# Fitting an antibody to a charged helical surface

How does a protein grip a surface crowded with charges? Our site, on a HEPN domain-containing protein from Bacillota, mixes glutamates with histidines, basic side chains and a few hydrophobic ones. Burying a charge costs it its water, so a binder must offer something in return. All structures and effects on binding here are computed, and may be mistaken.

The target: MDIDPPKRWKLFKAELVFRMPQESRKKIKRLLRLGDEYMNSGEEELAEHCYHLSRRLAEEARAVHLLKKIEQRTR

The starting antibody Fv: VH: QVQLVQSGAEVKKPGSSVKVSCKASGGTSNKYTFSWVRQAPGQGLEWMGGIVPILGITNYAQKFQGRVTITADESTSTAYMELSSLRSEDTAVYYCARRERIKPIPGSGKYKLKVIWGQGTTVTVSS VL: QSALTQPASVSASPGQSITISCTGTSSDDIGNRRVSWYQQHPGKAPKLLIFDDSNRPSGVSHRFSGSKSGNTASLTISGLQAEDEADYYCASRGFYGKEVFGTGTKVTVL

Computed backbone of the complex, before any changes:
């Protein structure tokens, strides 16, 4: 039996990482990894949401090199 | 296997509105993205907009912004597209479509994709 | 929003190969987007042939292949058969399911 976590749990996990009281660069990297995981599992919209959230944090933090990494994933 | 069944053909007068339904049978999830695409007689495919229910996001093509409303009803697995202020150039076949990721054979590491299309709904706008 | 540019028509004899181009605009560059190809016979809904630039869905003949280089995607149909006579559309996908279709190409089998 192949049981994936519900999509709502995957969304909640991404939103939790975004809101956690951690240093922004750590959150950006975690959201990138989570987005890659979701893309590899076929959850395209959830992956794109992770990349969107990571971009918002990178823009706020003015993290130019991380913005470039995010852009590579968003094509 | 999921099928998309659309509401029947409609004849409308200019200035009125039309609301087309698209019901997903086989009912596995109401969280998938639905797209609406139309095709005027002898013309190409034109994306109108779509809804991403899991994210609560609705996107519209700029051409239709302000005239189109796309909604989804989770309890009935049905998406709707409403186009207002109809004109004769809105005469077309209206399709709903959904992308479905299919898990691969174990060990392959790949996901397969299927796009499911509704049968189309003909909307004719005439005086 | 602008449609992606495709040739209006392409024709060839059975057994030949054809290639259909799909070019983005300066505002709708497809180099950073995933491209799909659809086949449509008269009176029928479109059918997916290629997704993510070059991937074939299950049940689609290996005679169909897709590629992308720069701002141009290509669909190649090898071993052309009578049933390949149809309209073909490229489509690019943006974020959250946004799509832009190409202008369409009518393929005629001579």
């Amino acid at each position: 039996m192949d049981i994936d976590p519900p999509k709502r749990w995957k969304l909640f996990k991404a939103e939790l990482v975004f809101r956690m009281p951690q240093e922004s660069r750590k959150k950006i990297k975690r959201l990138l990894r989570l987005g890659d995981e979701y893309m590899n599992s076929g959850e395209e919209e959830l992956a794109e949401h992770c990349y969107h959230l990571s971009r918002r944090l990178a823009e706020e933090a003015r993290a130019v090199h991380l913005l470039k990494k995010i852009e590579q994933r968003t094509r | 296997q999921v099928q998309l069944v659309q509401s029947g053909a409609e004849v409308k007068k200019p200035g009125s509105s039309v609301k087309v339904s698209c019901k997903a049978s086989g009912g596995t999830s109401n969280k998938y993205t639905f797209s609406w695409v139309r095709q005027a007689p002898g013309q190409g495919l034109e994306w109108m907009g779509g809804i991403v229910p899991i994210l609560g996001i609705t996107n519209y093509a700029q051409k239709f912004q302000g005239r189109v409303t796309i909604t989804a009803d989770e309890s009935t697995s049905t998406a709707y597209m409403e186009l207002s202020s109809l004109r004769s150039e809105d005469t077309a076949v209206y399709y709903c479509a959904r992308r479905e990721r299919i898990k691969p054979i174990p060990g392959s590491g790949k996901y397969k994709l299927k796009v499911i299309w509704g049968q189309g709904t003909t909307v004719t706008v005439s005086s | 929003q602008s449609a992606l540019t495709q040739p209006a028509s392409v024709s060839a004899s059975p057994g030949q190969s054809i290639t259909i181009s799909c070019t983005g605009t300066s505002s709708d560059d497809i180099g950073n987007r995933r491209v799909s190809w659809y086949q449509q016979h008269p009176g029928k809904a479109p059918k997916l042939l290629i997704f993510d630039d070059s991937n074939r869905p299950s049940g689609v003949s290996h005679r169909f292949s897709g590629s992308k280089s720069g701002n141009t995607a290509s669909l190649t149909i090898s071993g052309l058969q009578a049933e390949d006579e149809a309209d073909y559309y490229c489509a690019s996908r943006g974020f959250y399911g946004k799509e832009v279709f190409g202008t369409g190409t009518k393929v005629t089998v001579l």

Numbering runs sequentially along each chain. Binder residues are marked VH or VL, and unmarked residues belong to the target. Each round alters the template, the best design so far, and is compared with it.

## Round 1: VH K103->E and VL F95->P

VH K103 has no lasting contact with the target, while VL F95 rests against T74. The variant ranks about level, and the template stays. Neither new residue holds a contact. Elsewhere, VL R93 gains a salt bridge to E45 and VH Y111 loses its hydrogen bond to the S41 backbone. The phenylalanine seems dispensable in this pose.

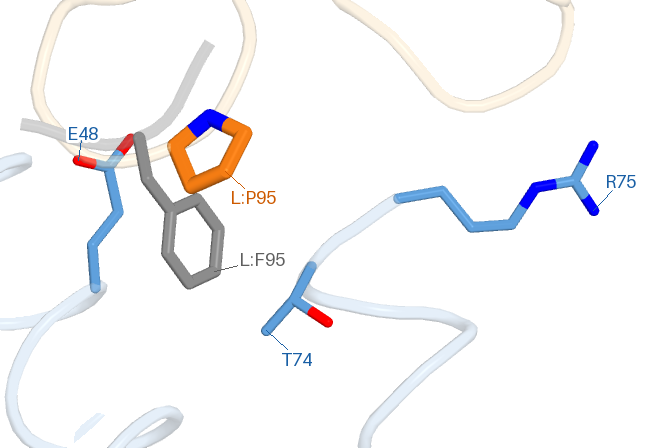
VL F95->P near target E48, T74 and R75, with the old side chain gray, the new one orange and target residues blue. Here and below, any dashes link polar atoms that lie close in one sampled model; the text follows the consensus of the predictions, so the two can differ.

## Round 2: VH Y111->V and VL R34->L

VH Y111 lies against N40, S41 and G42, hydrogen-bonding to the S41 backbone. VL R34 pairs with E44 and leans on R75 despite their like charges. Computed binding goes down, and the model cannot place the variant reliably. Both new side chains are nonpolar, so either lost polar contact could be responsible.

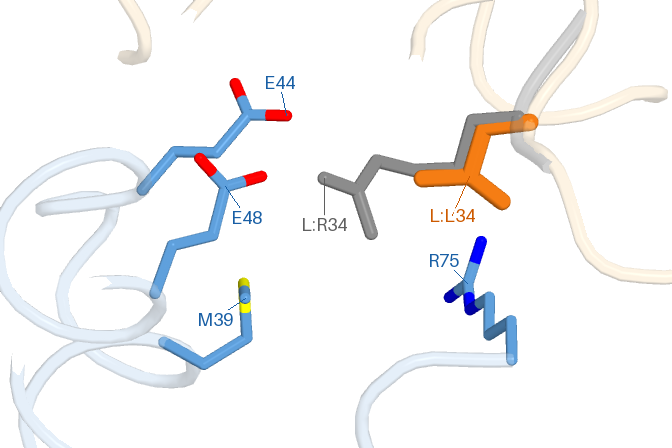
VL R34->L overlaid on the template pose, near target E44, E48 and R75.

## Round 3: VH L55->M and VH R101->L

VH L55 sits against E45 and H49, and VH R101 touches G42 and forms a salt bridge with E44. The result is a far poorer predicted binder, with no dependable pose. Methionine keeps leucine's hydrophobic character, so removing a positive charge beside the glutamates is the likelier cause, though it is not tested alone.

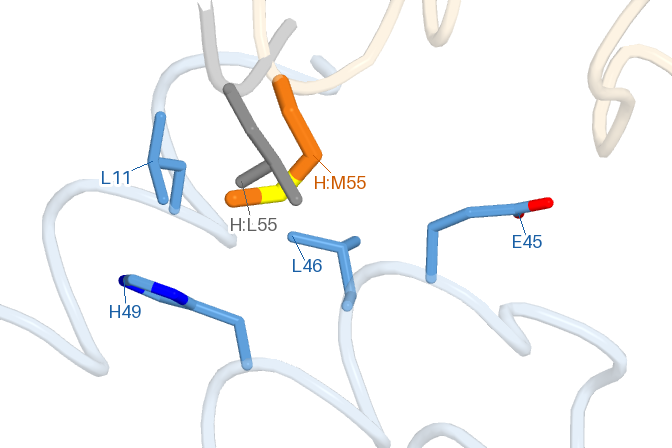
VH L55->M near target L11, E45, L46 and H49.

## Round 4: VH V52->K and VH K103->H

VH V52 presses against E45, whereas VH K103 makes no stable contact. This pair is expected to hurt badly, and its placement is uncertain. Since VH position 103 accepted glutamate in round 1, suspicion falls on the new lysine. Even beside a glutamate, a long charged chain may not fit where a compact valine does.

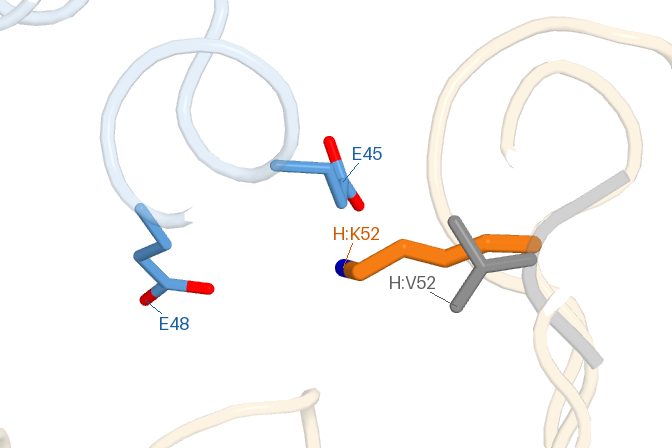
VH V52->K overlaid on the template pose, near target E45 and E48.

## Round 5: VH I54->D and VL Y96->S

VH I54 rests on K7, and VL Y96 both touches and hydrogen-bonds to H49. The variant ranks lower, and no clear pose emerges. Aspartate could in principle pair with K7, but it gives up nonpolar surface, while serine keeps a hydroxyl without the ring's reach. Either change might weaken the fit.

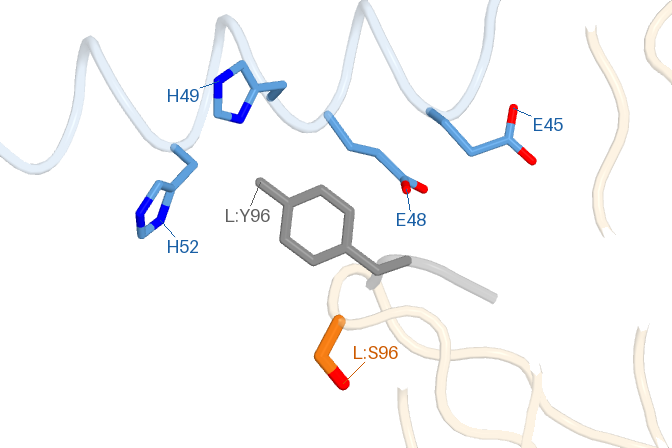
VL Y96->S overlaid on the template pose, near target E45, E48, H49 and H52.

## Round 6: VL R33->S and VL R93->Q

VL R33 only grazes R75, while VL R93 forms a salt bridge with E44. Predicted binding falls, leaving the orientation unresolved. Glutamine can hydrogen-bond but cannot balance a negative charge, so the lost pairing with E44 is a plausible cause.

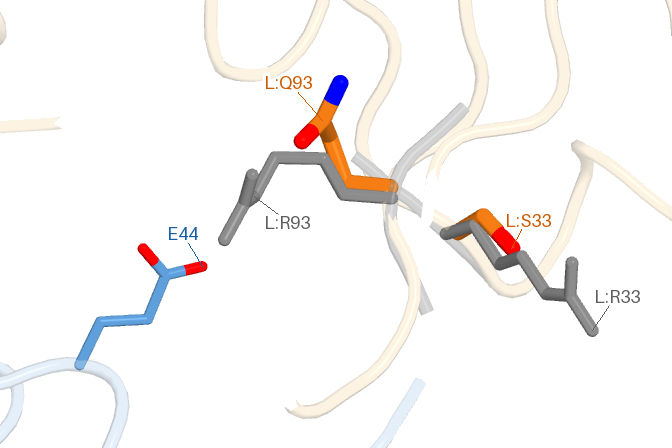
VL R93->Q and VL R33->S overlaid on the template pose, with target E44.

## Round 7: VH Y32->A and VL R34->F

VH Y32 brushes K7, and VL R34 contacts E44 and R75. These replacements give a poorer predicted binder that the model cannot dock with confidence. As in round 2, a nonpolar group at VL 34 cannot pair with E44, although removing the tyrosine ring may also contribute.

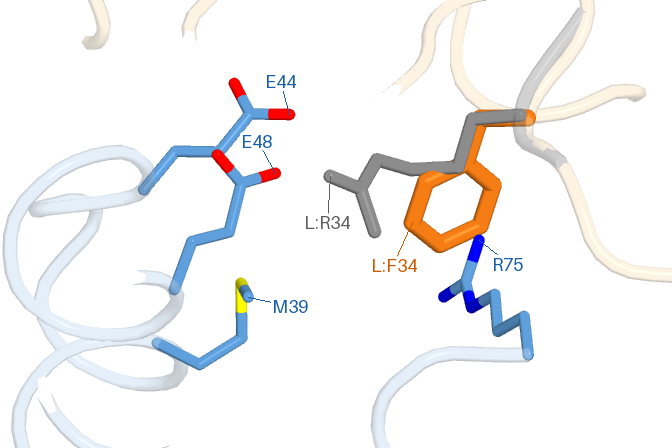
VL R34->F overlaid on the template pose, near target E44, E48 and R75.

## Round 8: VH T33->S and VH F34->L

VH T33 hydrogen-bonds to E45, and its neighbor VH F34 has no regular target contact. Together the changes are expected to hurt, and the pose is doubtful. Serine retains the hydroxyl, so the contacts offer no simple explanation. Perhaps threonine's methyl group helps orient that hydroxyl.

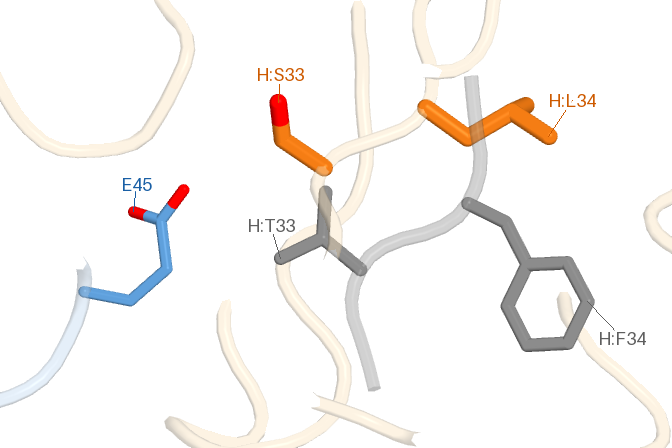
VH T33->S and VH F34->L, with target E45.

## Round 9: VH I54->Q and VL Y96->H

VH I54 meets K7, and VL Y96 engages H49. The design ranks below the template and has no trustworthy pose. Glutamine makes a hydrophobic position polar, and histidine is a shorter ring than tyrosine. Because round 5 changed these same positions together, their effects remain entangled.

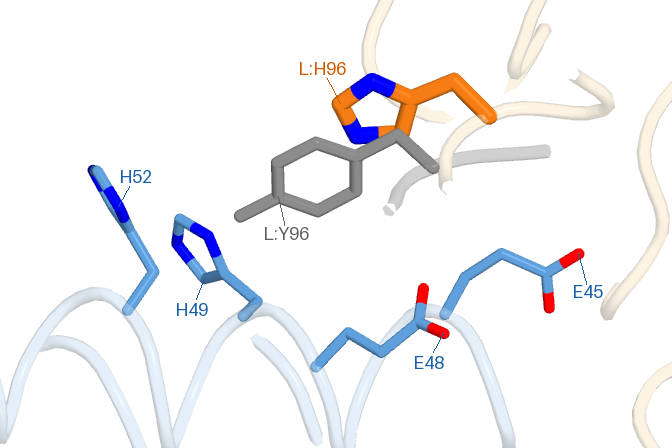
VL Y96->H overlaid on the template pose, near target E45, E48, H49 and H52.

## Round 10: VH I54->L and VH Y111->R

VH I54 contacts K7, and VH Y111 covers N40 through G42. Computed binding is essentially unchanged, so the template is retained. VH L54 now lies against L46, and VH R111 finds no steady partner. This suggests that VH 54 accepts another hydrophobic side chain and that the tyrosine is expendable, which points toward VL R34 as the more important loss in round 2.

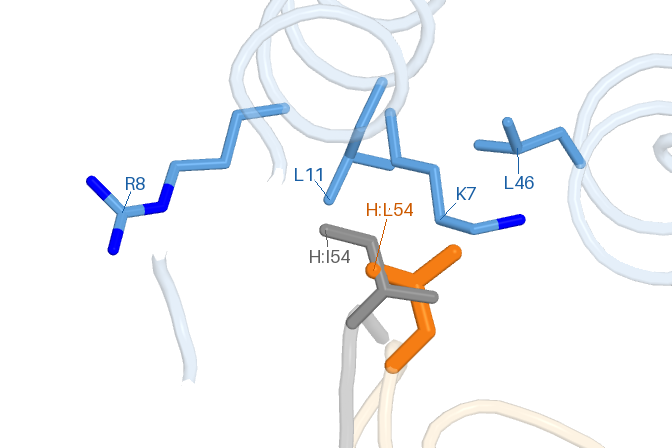
VH I54->L near target K7, R8, L11 and L46.

## Round 11: VH I57->K and VH I102->R

Neither isoleucine has a persistent target contact. The pair is expected to help, and the variant becomes the template. VH K57 forms a salt bridge with E15, and VH R102 forms one with E44.

The pose also shifts. VH R99 and VH R101 release E44, and VH T33 loses its hydrogen bond to E45. VH L55 reaches L46, while VH R101 pairs with E43 but comes near the like-charged K7. Turning idle hydrophobic residues into partners for glutamates probably explains the gain, though neither replacement can be credited alone.

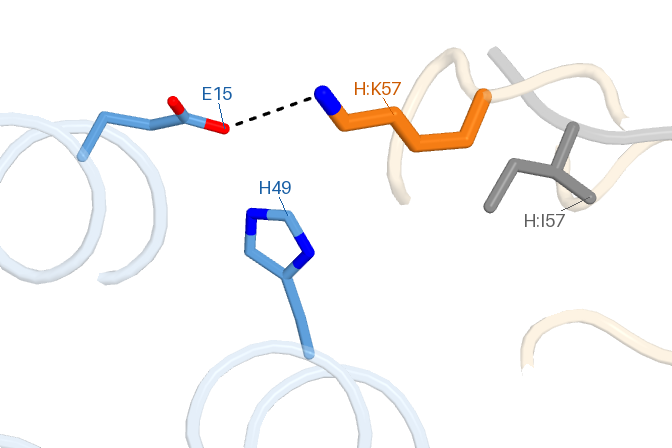
VH I57->K near target E15 and H49.

## Round 12: VH P104->R and VH G109->N

Both residues lie in CDR-H3 without holding any target contact. The variant ranks far lower than the new template and cannot be positioned reliably. Lost contacts do not explain this. Proline restricts the backbone and glycine permits unusual turns, so the replacements may distort the loop carrying VH R101 and VH R102.

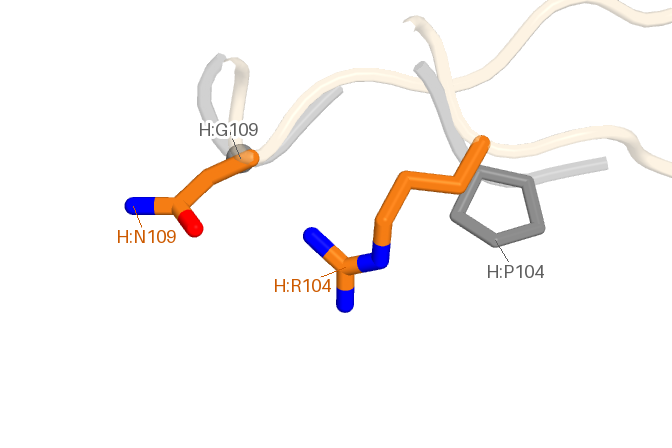
VH P104->R and VH G109->N overlaid on the template pose, with no target residue close enough to draw.

## Round 13: VH F34->L and VL R33->H

Neither VH F34 nor VL R33 steadily touches the target in this template. Computed binding goes up, and both replacements are carried forward. The new residues make no lasting contacts either, but VH R101 no longer sits close to K7. Relief of that repulsion may help, though any effect would be indirect. VH F34->L also appeared in round 8, so that setback may reflect VH T33->S or the earlier template.

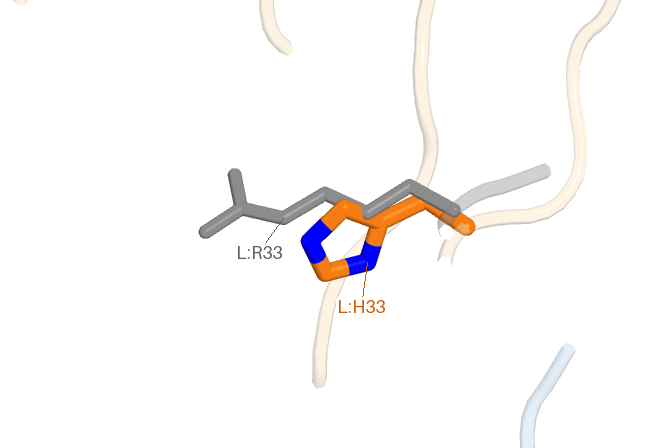
VL R33->H, with no target residue close enough to draw.

## Round 14: VL F95->V and VL Y96->H

VL F95 now nestles among E48, Y51, H52, R55 and T74. VL Y96 lies against H49 and H52, hydrogen-bonds to both, and makes a backbone hydrogen bond with E48. Predicted binding drops sharply, with no convincing pose. Smaller side chains probably cannot cover this patch. VL F95 had far less to touch when it was replaced in round 1, so that tolerance need not carry over.

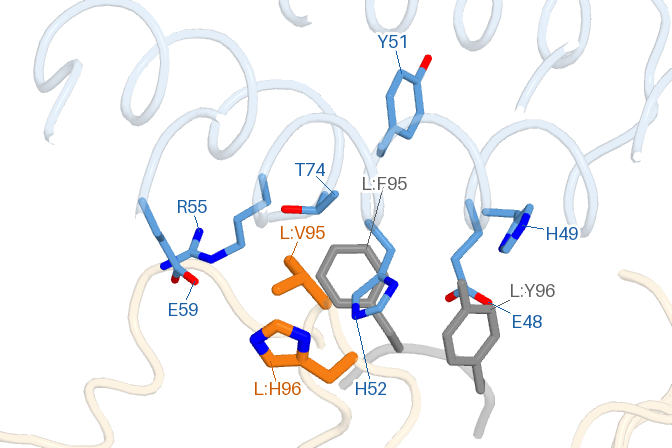
VL F95->V and VL Y96->H overlaid on the template pose, near target E48, H49, Y51, H52, R55 and T74.

## Round 15: VH P53->K and VL R34->A

VH P53 skims D2 and I3. VL R34 rests on R75 and hydrogen-bonds to its backbone. This is a much poorer predicted binder, and its position is unsettled. Alanine cannot supply the arginine's side-chain hydrogen bond, and losing proline may reshape CDR-H2.

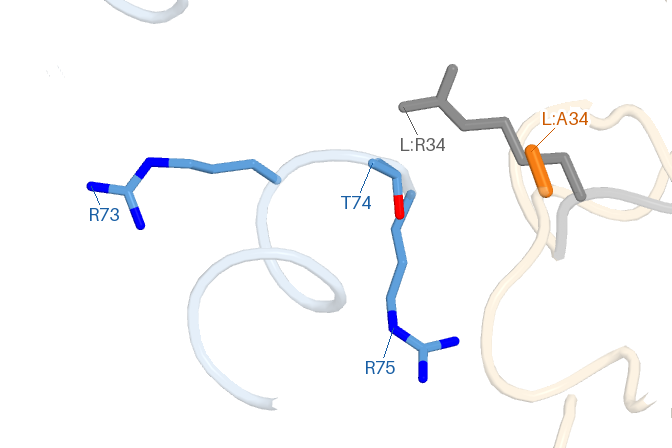
VL R34->A near target R73, T74 and R75.

## Round 16: VH R101->H and VL N32->Y

VH R101 bridges E43 and E45 and hydrogen-bonds to the G42 backbone, while VL N32 touches E71. The design ranks much lower, without a credible pose. Histidine is shorter than arginine and mostly neutral, so, like leucine in round 3, it probably serves the glutamates poorly. The bulky tyrosine could also crowd E71.

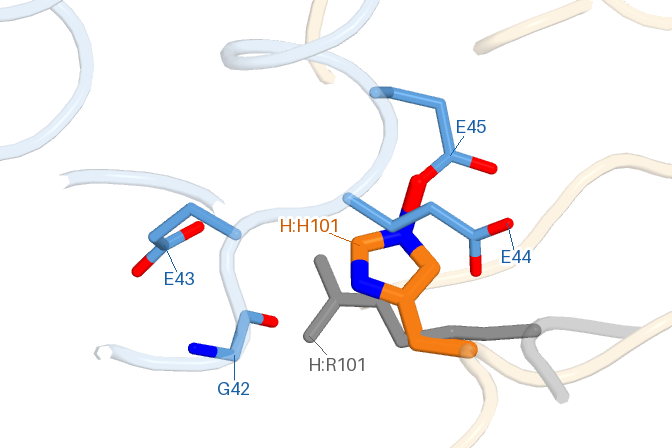
VH R101->H near target G42, E43, E44 and E45.

## Round 17: VH R102->Q and VL Y96->F

VH R102 lies along E44 and forms a salt bridge with it, and VL Y96 engages E48, H49 and H52. The replacements are expected to hurt greatly, and the model finds no secure placement. Each roughly preserves shape while removing a chemical feature, the charge or the hydroxyl. Either omission could matter.

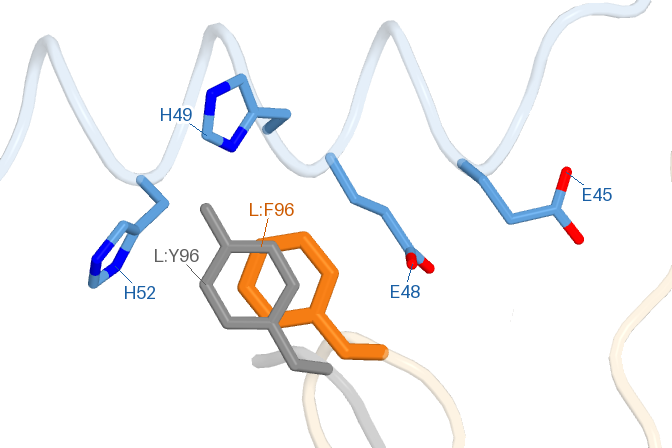
VL Y96->F near target E45, E48, H49 and H52.

## Round 18: VL F95->L and VL Y96->F

VL F95 fills the patch around Y51, and VL Y96 bonds to H49 and H52. Computed binding goes down steeply, and the pose is again uncertain. With VH R102 intact this time, the result suggests that hydrophobic bulk alone is insufficient here. The ring at VL 95, the hydroxyl at VL 96, or both may be needed.

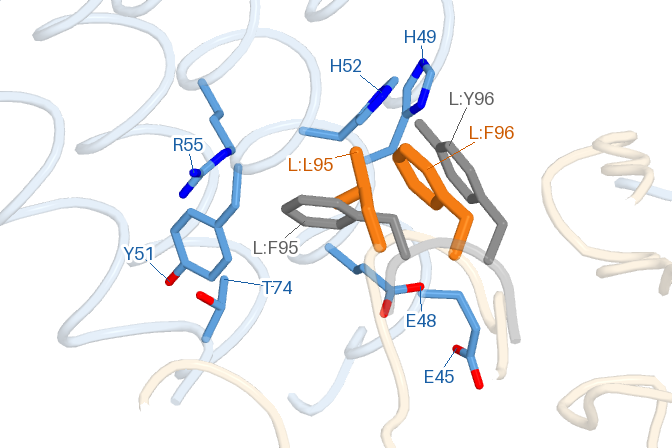
VL F95->L and VL Y96->F overlaid on the template pose, near target E48, H49, Y51, H52, R55 and T74.

## The resulting design

The best design is the round 13 template, carrying VH F34->L, VH I57->K, VH I102->R and VL R33->H. It ranks far higher than the start, with moderate confidence in its predicted interface.

Its sequence: VH: QVQLVQSGAEVKKPGSSVKVSCKASGGTSNKYTLSWVRQAPGQGLEWMGGIVPILGKTNYAQKFQGRVTITADESTSTAYMELSSLRSEDTAVYYCARRERRKPIPGSGKYKLKVIWGQGTTVTVSS VL: QSALTQPASVSASPGQSITISCTGTSSDDIGNHRVSWYQQHPGKAPKLLIFDDSNRPSGVSHRFSGSKSGNTASLTISGLQAEDEADYYCASRGFYGKEVFGTGTKVTVL

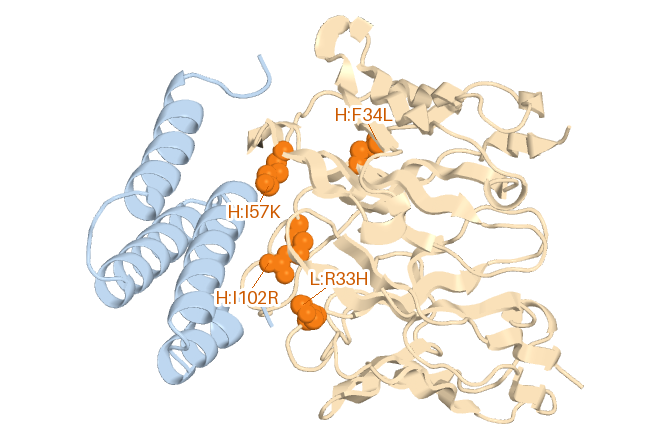
The final complex, with the target pale blue, the binder pale orange and side chains that differ from the start as orange spheres.

## What this target wants

The predictions favor long, positive side chains facing the acidic stretch: VH R101 for E43, E45 and the G42 backbone, and VH R102 for E44. VH K57 arrives with an improvement, but its bridge to E15 is not among the final contacts.

Around H49, Y51 and H52, they favor the aromatic pair VL F95 and VL Y96, the latter with its hydroxyl. Hydrophobic VH V52, VH I54 and VH L55 cover the surface formed by K7, E45, L46 and H49. At the target's C-terminal end, VL R34 holds R75 and VL N32 touches E71.

They disfavor neutralizing the contacting arginines, shrinking the aromatic pair, putting polar or charged groups at VH 52 or 54, and replacing the loop residues VH P53, VH P104 and VH G109. Positive charge appears useful only where it fits and reaches a partner. Because replacements always come in pairs, each single-position preference remains an inference.